# Nanobody mutations at the interface with a peptidyl-prolyl isomerase

The target was a peptidyl-prolyl cis-trans isomerase from Candidatus Kaiserbacteria.

Target sequence: MATYERDALKAEGFHIRDVRYGKGKEAMSRSEVAMHYTLETISGTMIRDTRAAGDEPYAFTIGAGNTIPGMSIGMLGMREGGVRTLVIPPQYAYGDKVTTGIPKGEAMVFTVSLISVK

Starting nanobody, numbered sequentially along the chain: QVQLQESGGGLVQPGGSLRLSCAASGSSVSDYIMGWYRQDPGKGRELVALILFRGSTYYAGSVKGRFTISRDNAKNTVYLEMSSLKPEDTAVYYCNARQYTSPFSGDNFWGQGTQVTVSS

All structures and effects described here were computed by a prediction model, and none was measured.

## CDR2 and the middle of CDR3

Step 1. Our calculations indicated that F53Q with P103H strongly disfavored complex formation. Binder F53 (CDR2) had packed against target Q91, Y94 and G95, while binder P103 (CDR3) lay against target I68 and F110, with a backbone hydrogen bond to I68. The variant could not be placed reliably, and either polar replacement might have been responsible.

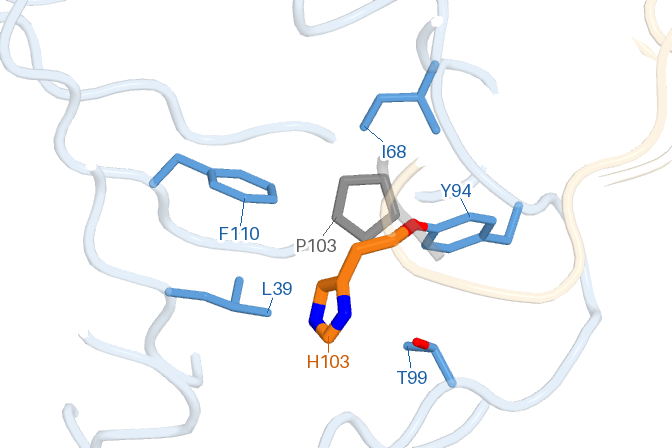
P103H near target I68, Y94 and F110, with the old side chain gray, the new one orange and target residues blue. These views use one predicted model apiece and draw its polar contacts as dashes; the description keeps to bonds found in a majority of the models.

Step 2. For P103Q alone, predicted binding deteriorated sharply. Again no dependable complex emerged. Proline probably both suited the nonpolar surface of target I68 and F110 and held the loop in shape for its backbone hydrogen bond.

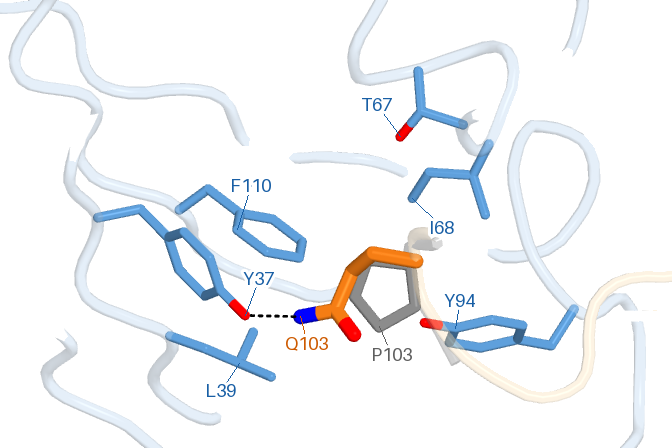
P103Q with target T67, I68, Y94 and F110.

Step 3. In the Y58D and S102D variant, the binder's modelled hold was weaker. Binder position 58 (CDR2) still packed on target I73, and position 102 (CDR3) still only grazed target I68 and Y94. Negative charge beside nonpolar surfaces may have been costly, but the contacts did not single out either mutation.

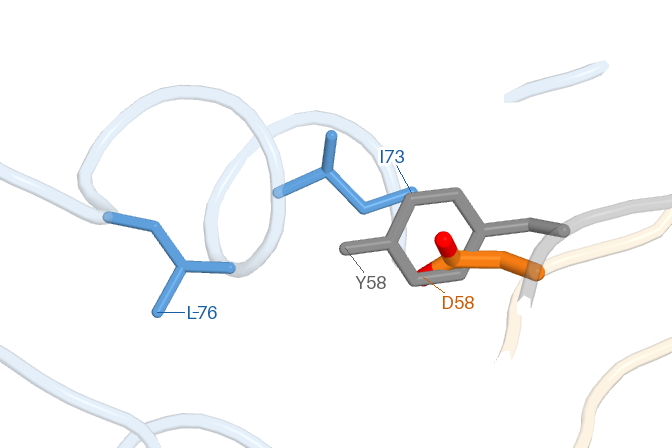
Y58D beside target I73 and L76.

Step 4. R54S was evaluated for its effect on binding, and the prediction was unfavorable. Binder R54 (CDR2) had brushed target P90, Q91 and D96, whereas serine just reached Q91. Arginine's length and its charge near D96 may have mattered despite such light contact.

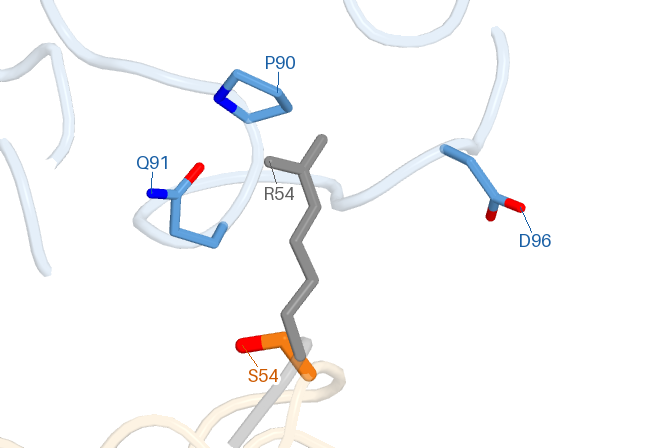
R54S with target P90, Q91 and D96.

Step 5. Model output for R54Y with P103N showed impaired binding. The nanobody adopted a different pose: its Y54 packed on target K10 and H15 and hydrogen-bonded with H15 and I16, while its N103 made no lasting contact. These new interactions apparently did not compensate for the original arrangement.

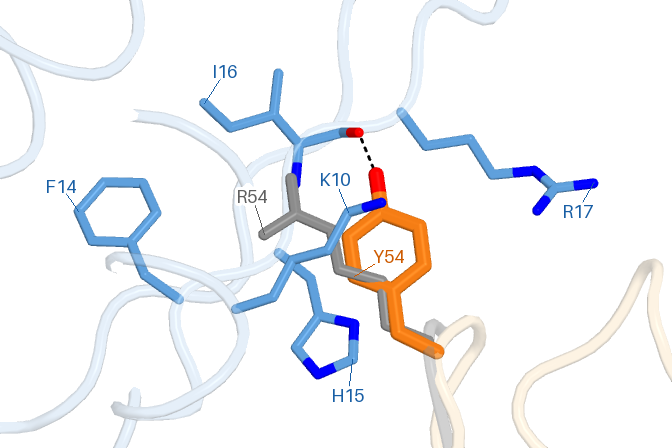
R54Y near target K10, H15 and I16, with the old binder laid onto the new pose.

## Around target P69 and Y94

Step 6. Calculations indicated that S56Y with Y100R strongly disfavored complex formation. Binder S56 (CDR2) had hydrogen-bonded to target E12. Binder Y100 (CDR3) had packed on target T67, I68, P69 and Y94 and bonded to the T67 backbone. The variant's position was uncertain; arginine plausibly suited that largely nonpolar patch poorly, though S56Y was not tested separately.

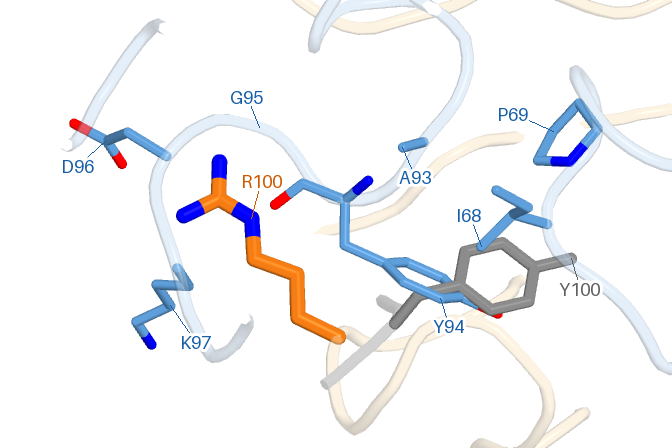
Y100R with target I68, P69 and Y94.

Step 7. With P103Y, predicted binding deteriorated greatly. No trustworthy pose remained, suggesting that a large aromatic ring could not replace proline's compact fit against target I68 and F110 or its restraint on the backbone.

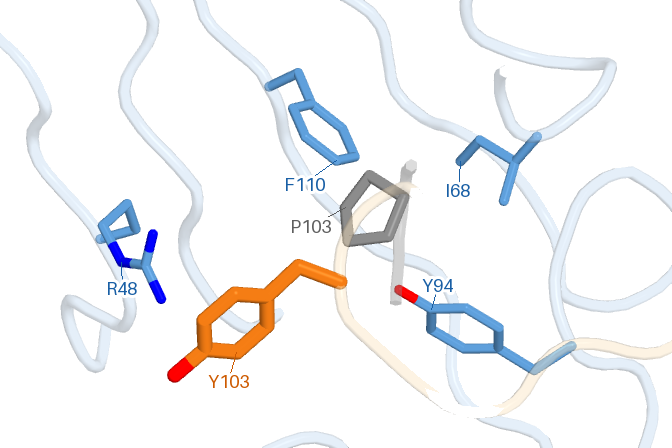
P103Y near target I68, Y94 and F110, with the variant laid onto the earlier pose.

Step 8. In the I33K and R54K variant, the computed hold on the target was much weaker. Binder I33 (CDR1) had rested on target P69, and the model could no longer settle on a complex. A charge against that proline seemed the harsher change, but the shorter side chain at binder position 54 could have contributed.

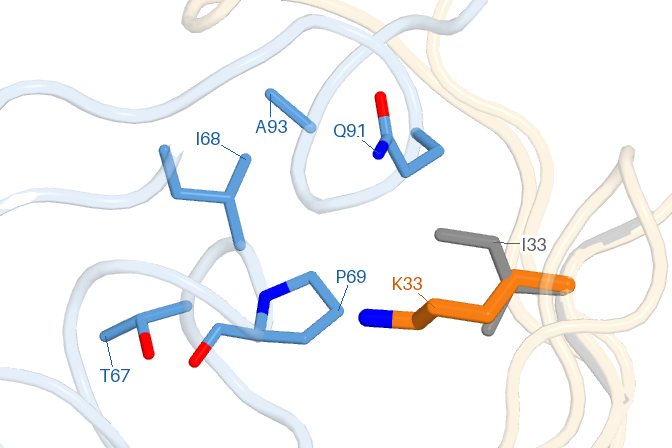
I33K near target I68 and P69, with the variant laid onto the earlier pose.

Step 9. The prediction for T101F was strongly unfavorable. Binder T101 (CDR3) had only skimmed target Y94, yet the variant lacked a reliable pose. That marginal contact explained little; phenylalanine may have crowded the site or reshaped the loop.

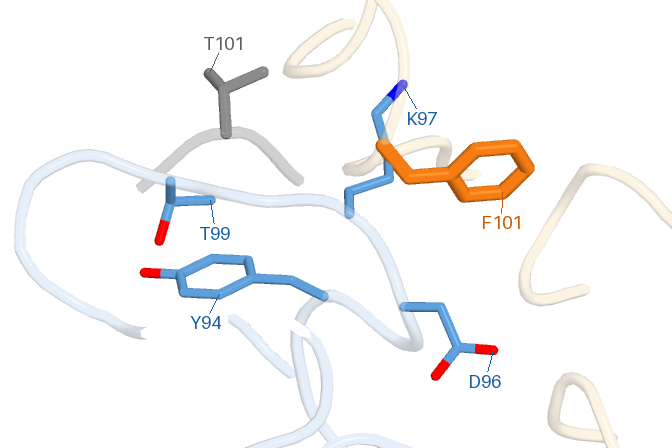
T101F near target Y94, K97 and T99, with the variant laid onto the earlier pose.

## The CDR2 face

Step 10. Model output for S56H showed improved binding. Histidine retained serine's hydrogen bond to target E12 and added packing on E12 and Q91, so its ring probably filled space while preserving the polar pairing. Binder L52 also gained contact with target P69, and binder F53 with target A93. S56H was carried forward, replacing the starting design as the running best.

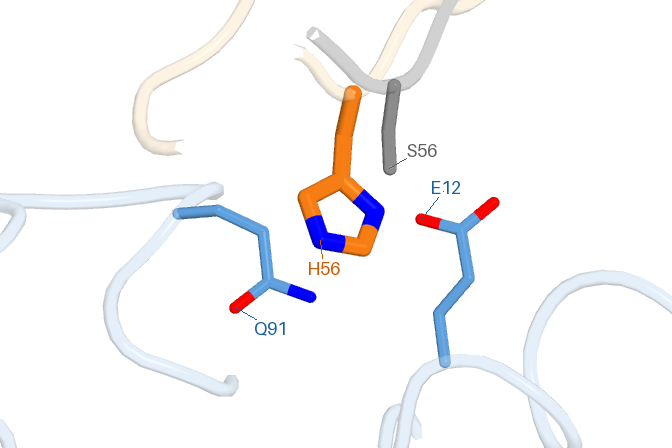
S56H with target E12 and Q91.

Step 11. Our calculations indicated that binder Y58F strongly disfavored complex formation. The ring still packed on target I73, but binder H56 lost its bond to target E12, and binder F53 and F104 lost contact with target A93 and F60, respectively. The hydroxyl may have helped position the binder, although its own contacts did not show how.

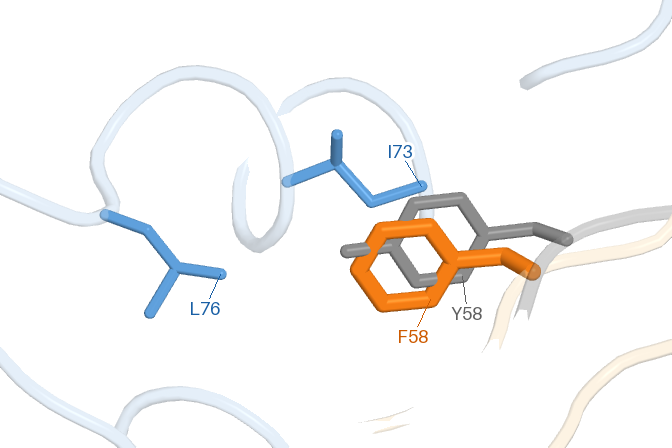
Binder Y58F beside target I73 and L76.

Step 12. For L50V with L52M, both in CDR2, predicted binding fell steeply. Both leucines had packed on target P69 and neither replacement did, although M52 kept target Q91 and Y92. Binder F53 also lost packing on target Q91 and A93, and binder F104 on target F60. Leucine's reach and branching seemed to matter at one or both positions.

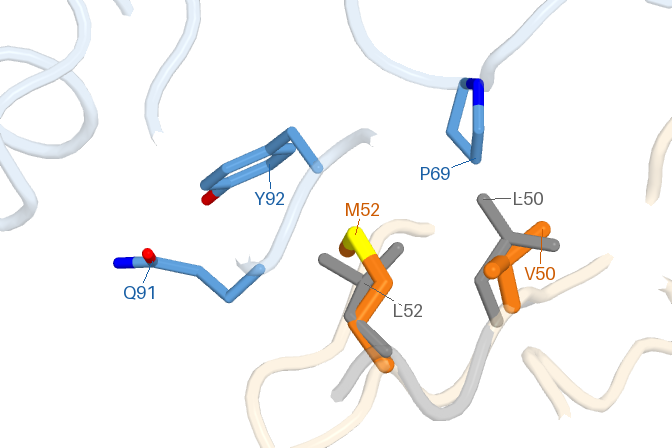
L50V and L52M with target P69, Q91 and Y92.

Step 13. In the L52W and F53W variant, the modelled hold was far weaker. The original pair had covered target P69 and Q91 through G95, with a backbone hydrogen bond from binder F53 to Q91. No convincing complex formed, perhaps because two tryptophans overfilled a closely fitted surface.

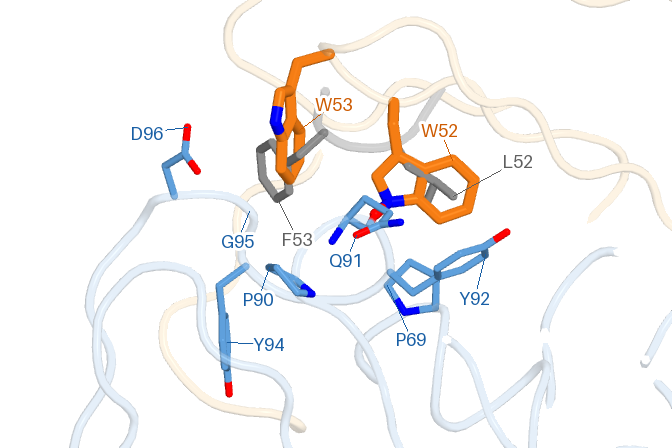
L52W and F53W with target P69, Q91, Y92, Y94 and G95.

## The CDR3 contacts and neighboring CDR2

Step 14. P103K was evaluated, and the computed effect on binding was very unfavorable. The model could not seat this variant with confidence. A flexible, charged side chain presumably offered neither proline's rigidity nor its match to target I68 and F110.

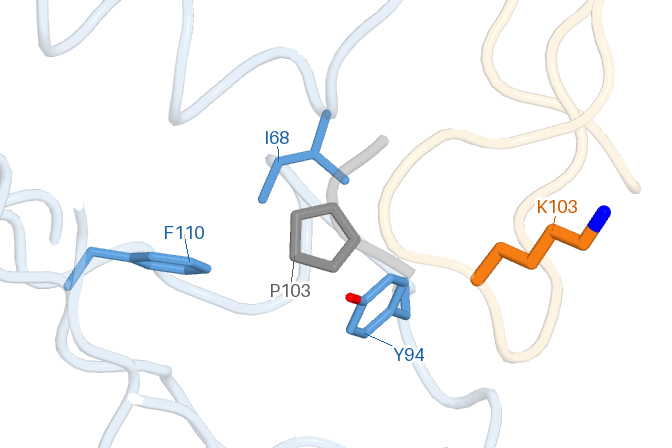
P103K near target I68, Y94 and F110, with the variant laid onto the earlier pose.

Step 15. Model output for T57I with Y100F showed greatly improved binding. Binder F100 kept the packing on target T67, I68, P69 and Y94 but gave up tyrosine's hydrogen bonds to the G65 and T67 backbone. Binder T57 (CDR2) had grazed target E12, whereas I57 made no persistent contact. Elsewhere, binder K43 no longer sat close to the like charge of target R30, and binder F104 lost contact with target M71. The ring apparently did not need its hydroxyl, but the contacts did not clearly explain the gain or assign it to one mutation. Both were carried forward in the new running best.

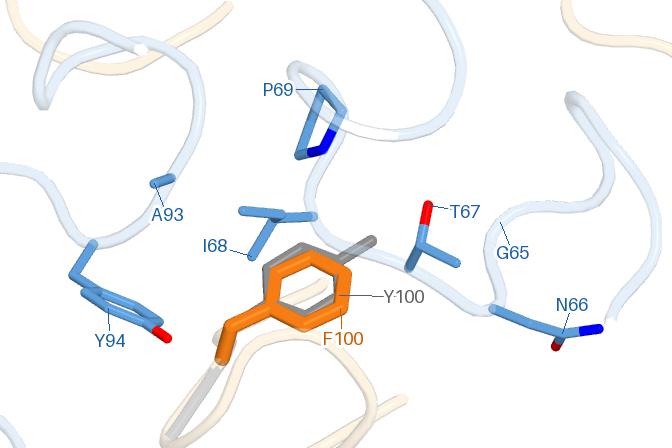
Y100F with target G65, T67, I68, P69 and Y94.

Step 16. Calculations indicated that R54L with F104V strongly disfavored complex formation. In the running best, binder R54 packed on target P90 and formed a salt bridge with D96, while binder F104 (CDR3) sat among target M35, Y37, Y58, F60 and T67. The variant had no reliable placement. Leucine could not form the salt bridge, and valine probably underfilled the pocket.

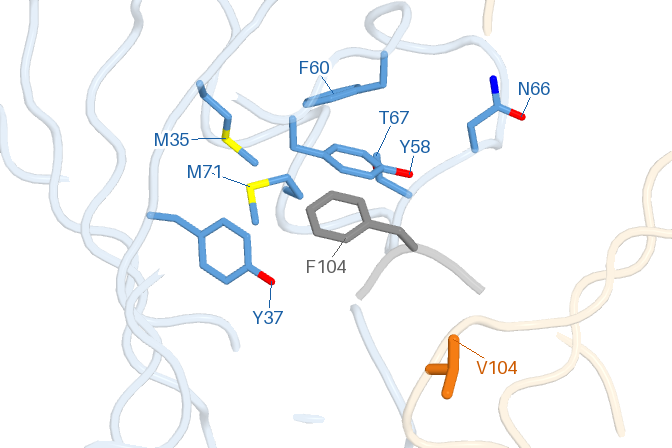
F104V near target M35, Y37, Y58 and F60, with the variant laid onto the earlier pose.

Step 17. With F104Y alone, predicted binding deteriorated markedly. Of phenylalanine's partners, tyrosine retained only target Y58, suggesting that the pocket did not accommodate a hydroxyl. Binder P103 gained a backbone hydrogen bond to target T67, but binder R54 lost its packing on target P90, and binder K43 again approached target R30.

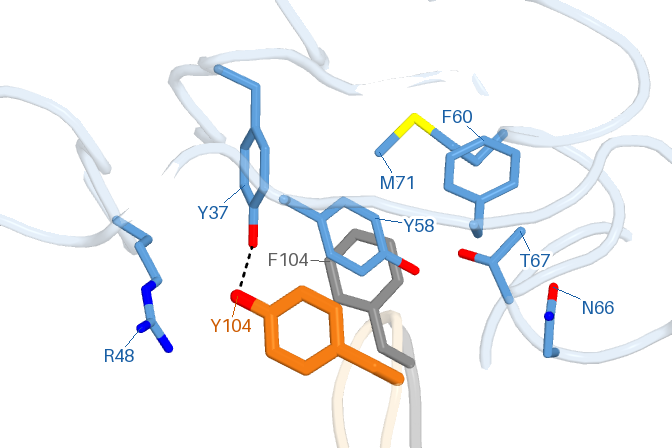
F104Y with target Y37, Y58, F60 and T67.

Step 18. In the F53L and F100Y variant, the computed hold was much weaker. Binder Y100 regained its bond to the target T67 backbone, and binder F104 again touched target M71. However, binder L53 kept only target Y94 and G95, losing Q91 and A93. Binder L52, R54 and H56 also lost interactions with target Q91, P90 and E12, respectively. The smaller residue at 53 may have loosened CDR2, but the two mutations were not separated.

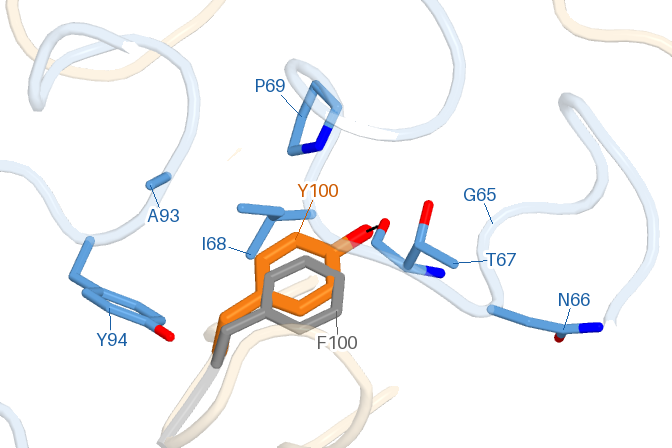
F100Y with target G65, T67, I68, P69 and Y94.

## The interface as a whole

The best design overall came from step 15 and carried S56H, T57I and Y100F. It had a confidently modelled interface and was predicted to bind far better than the starting nanobody.

Final sequence: QVQLQESGGGLVQPGGSLRLSCAASGSSVSDYIMGWYRQDPGKGRELVALILFRGHIYYAGSVKGRFTISRDNAKNTVYLEMSSLKPEDTAVYYCNARQFTSPFSGDNFWGQGTQVTVSS

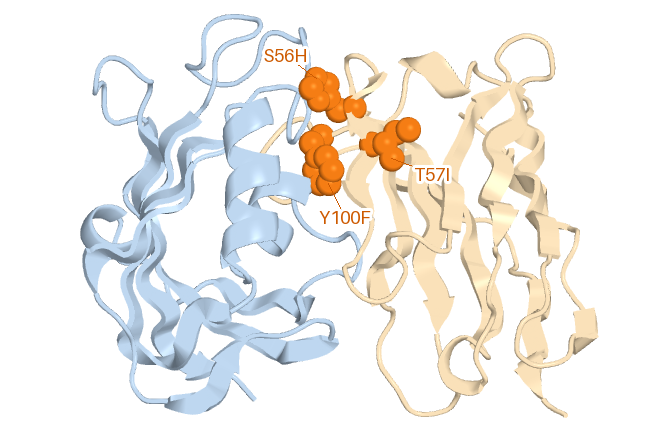
The final complex, with the target pale blue, the binder pale orange and side chains that differ from the start as orange spheres.

In CDR3, the predictions favored phenylalanine at binder 104 in the pocket lined by target M35, Y37, Y58 and F60, and proline at 103 against target I68 and F110. They also favored phenylalanine at 100 over target T67 to P69 and Y94, with that gain seen only alongside T57I.

Elsewhere, they favored aliphatic binder I33, L50 and L52 around target P69, and binder F53 along target Q91 to G95, although these were varied only in pairs. Single mutations supported arginine at binder 54 near target D96, histidine at 56 against target E12, and tyrosine at 58 on target I73. The untested framework added a salt bridge from binder E46 to target R30 and a backbone bond from binder L47 to target G63.

The predictions argued against replacing binder P103, adding bulk at 101 or placing charge against nonpolar patches. Even a hydroxyl had to be judged by site: adding one at binder 104 and removing one at binder 58 were both strongly disfavored.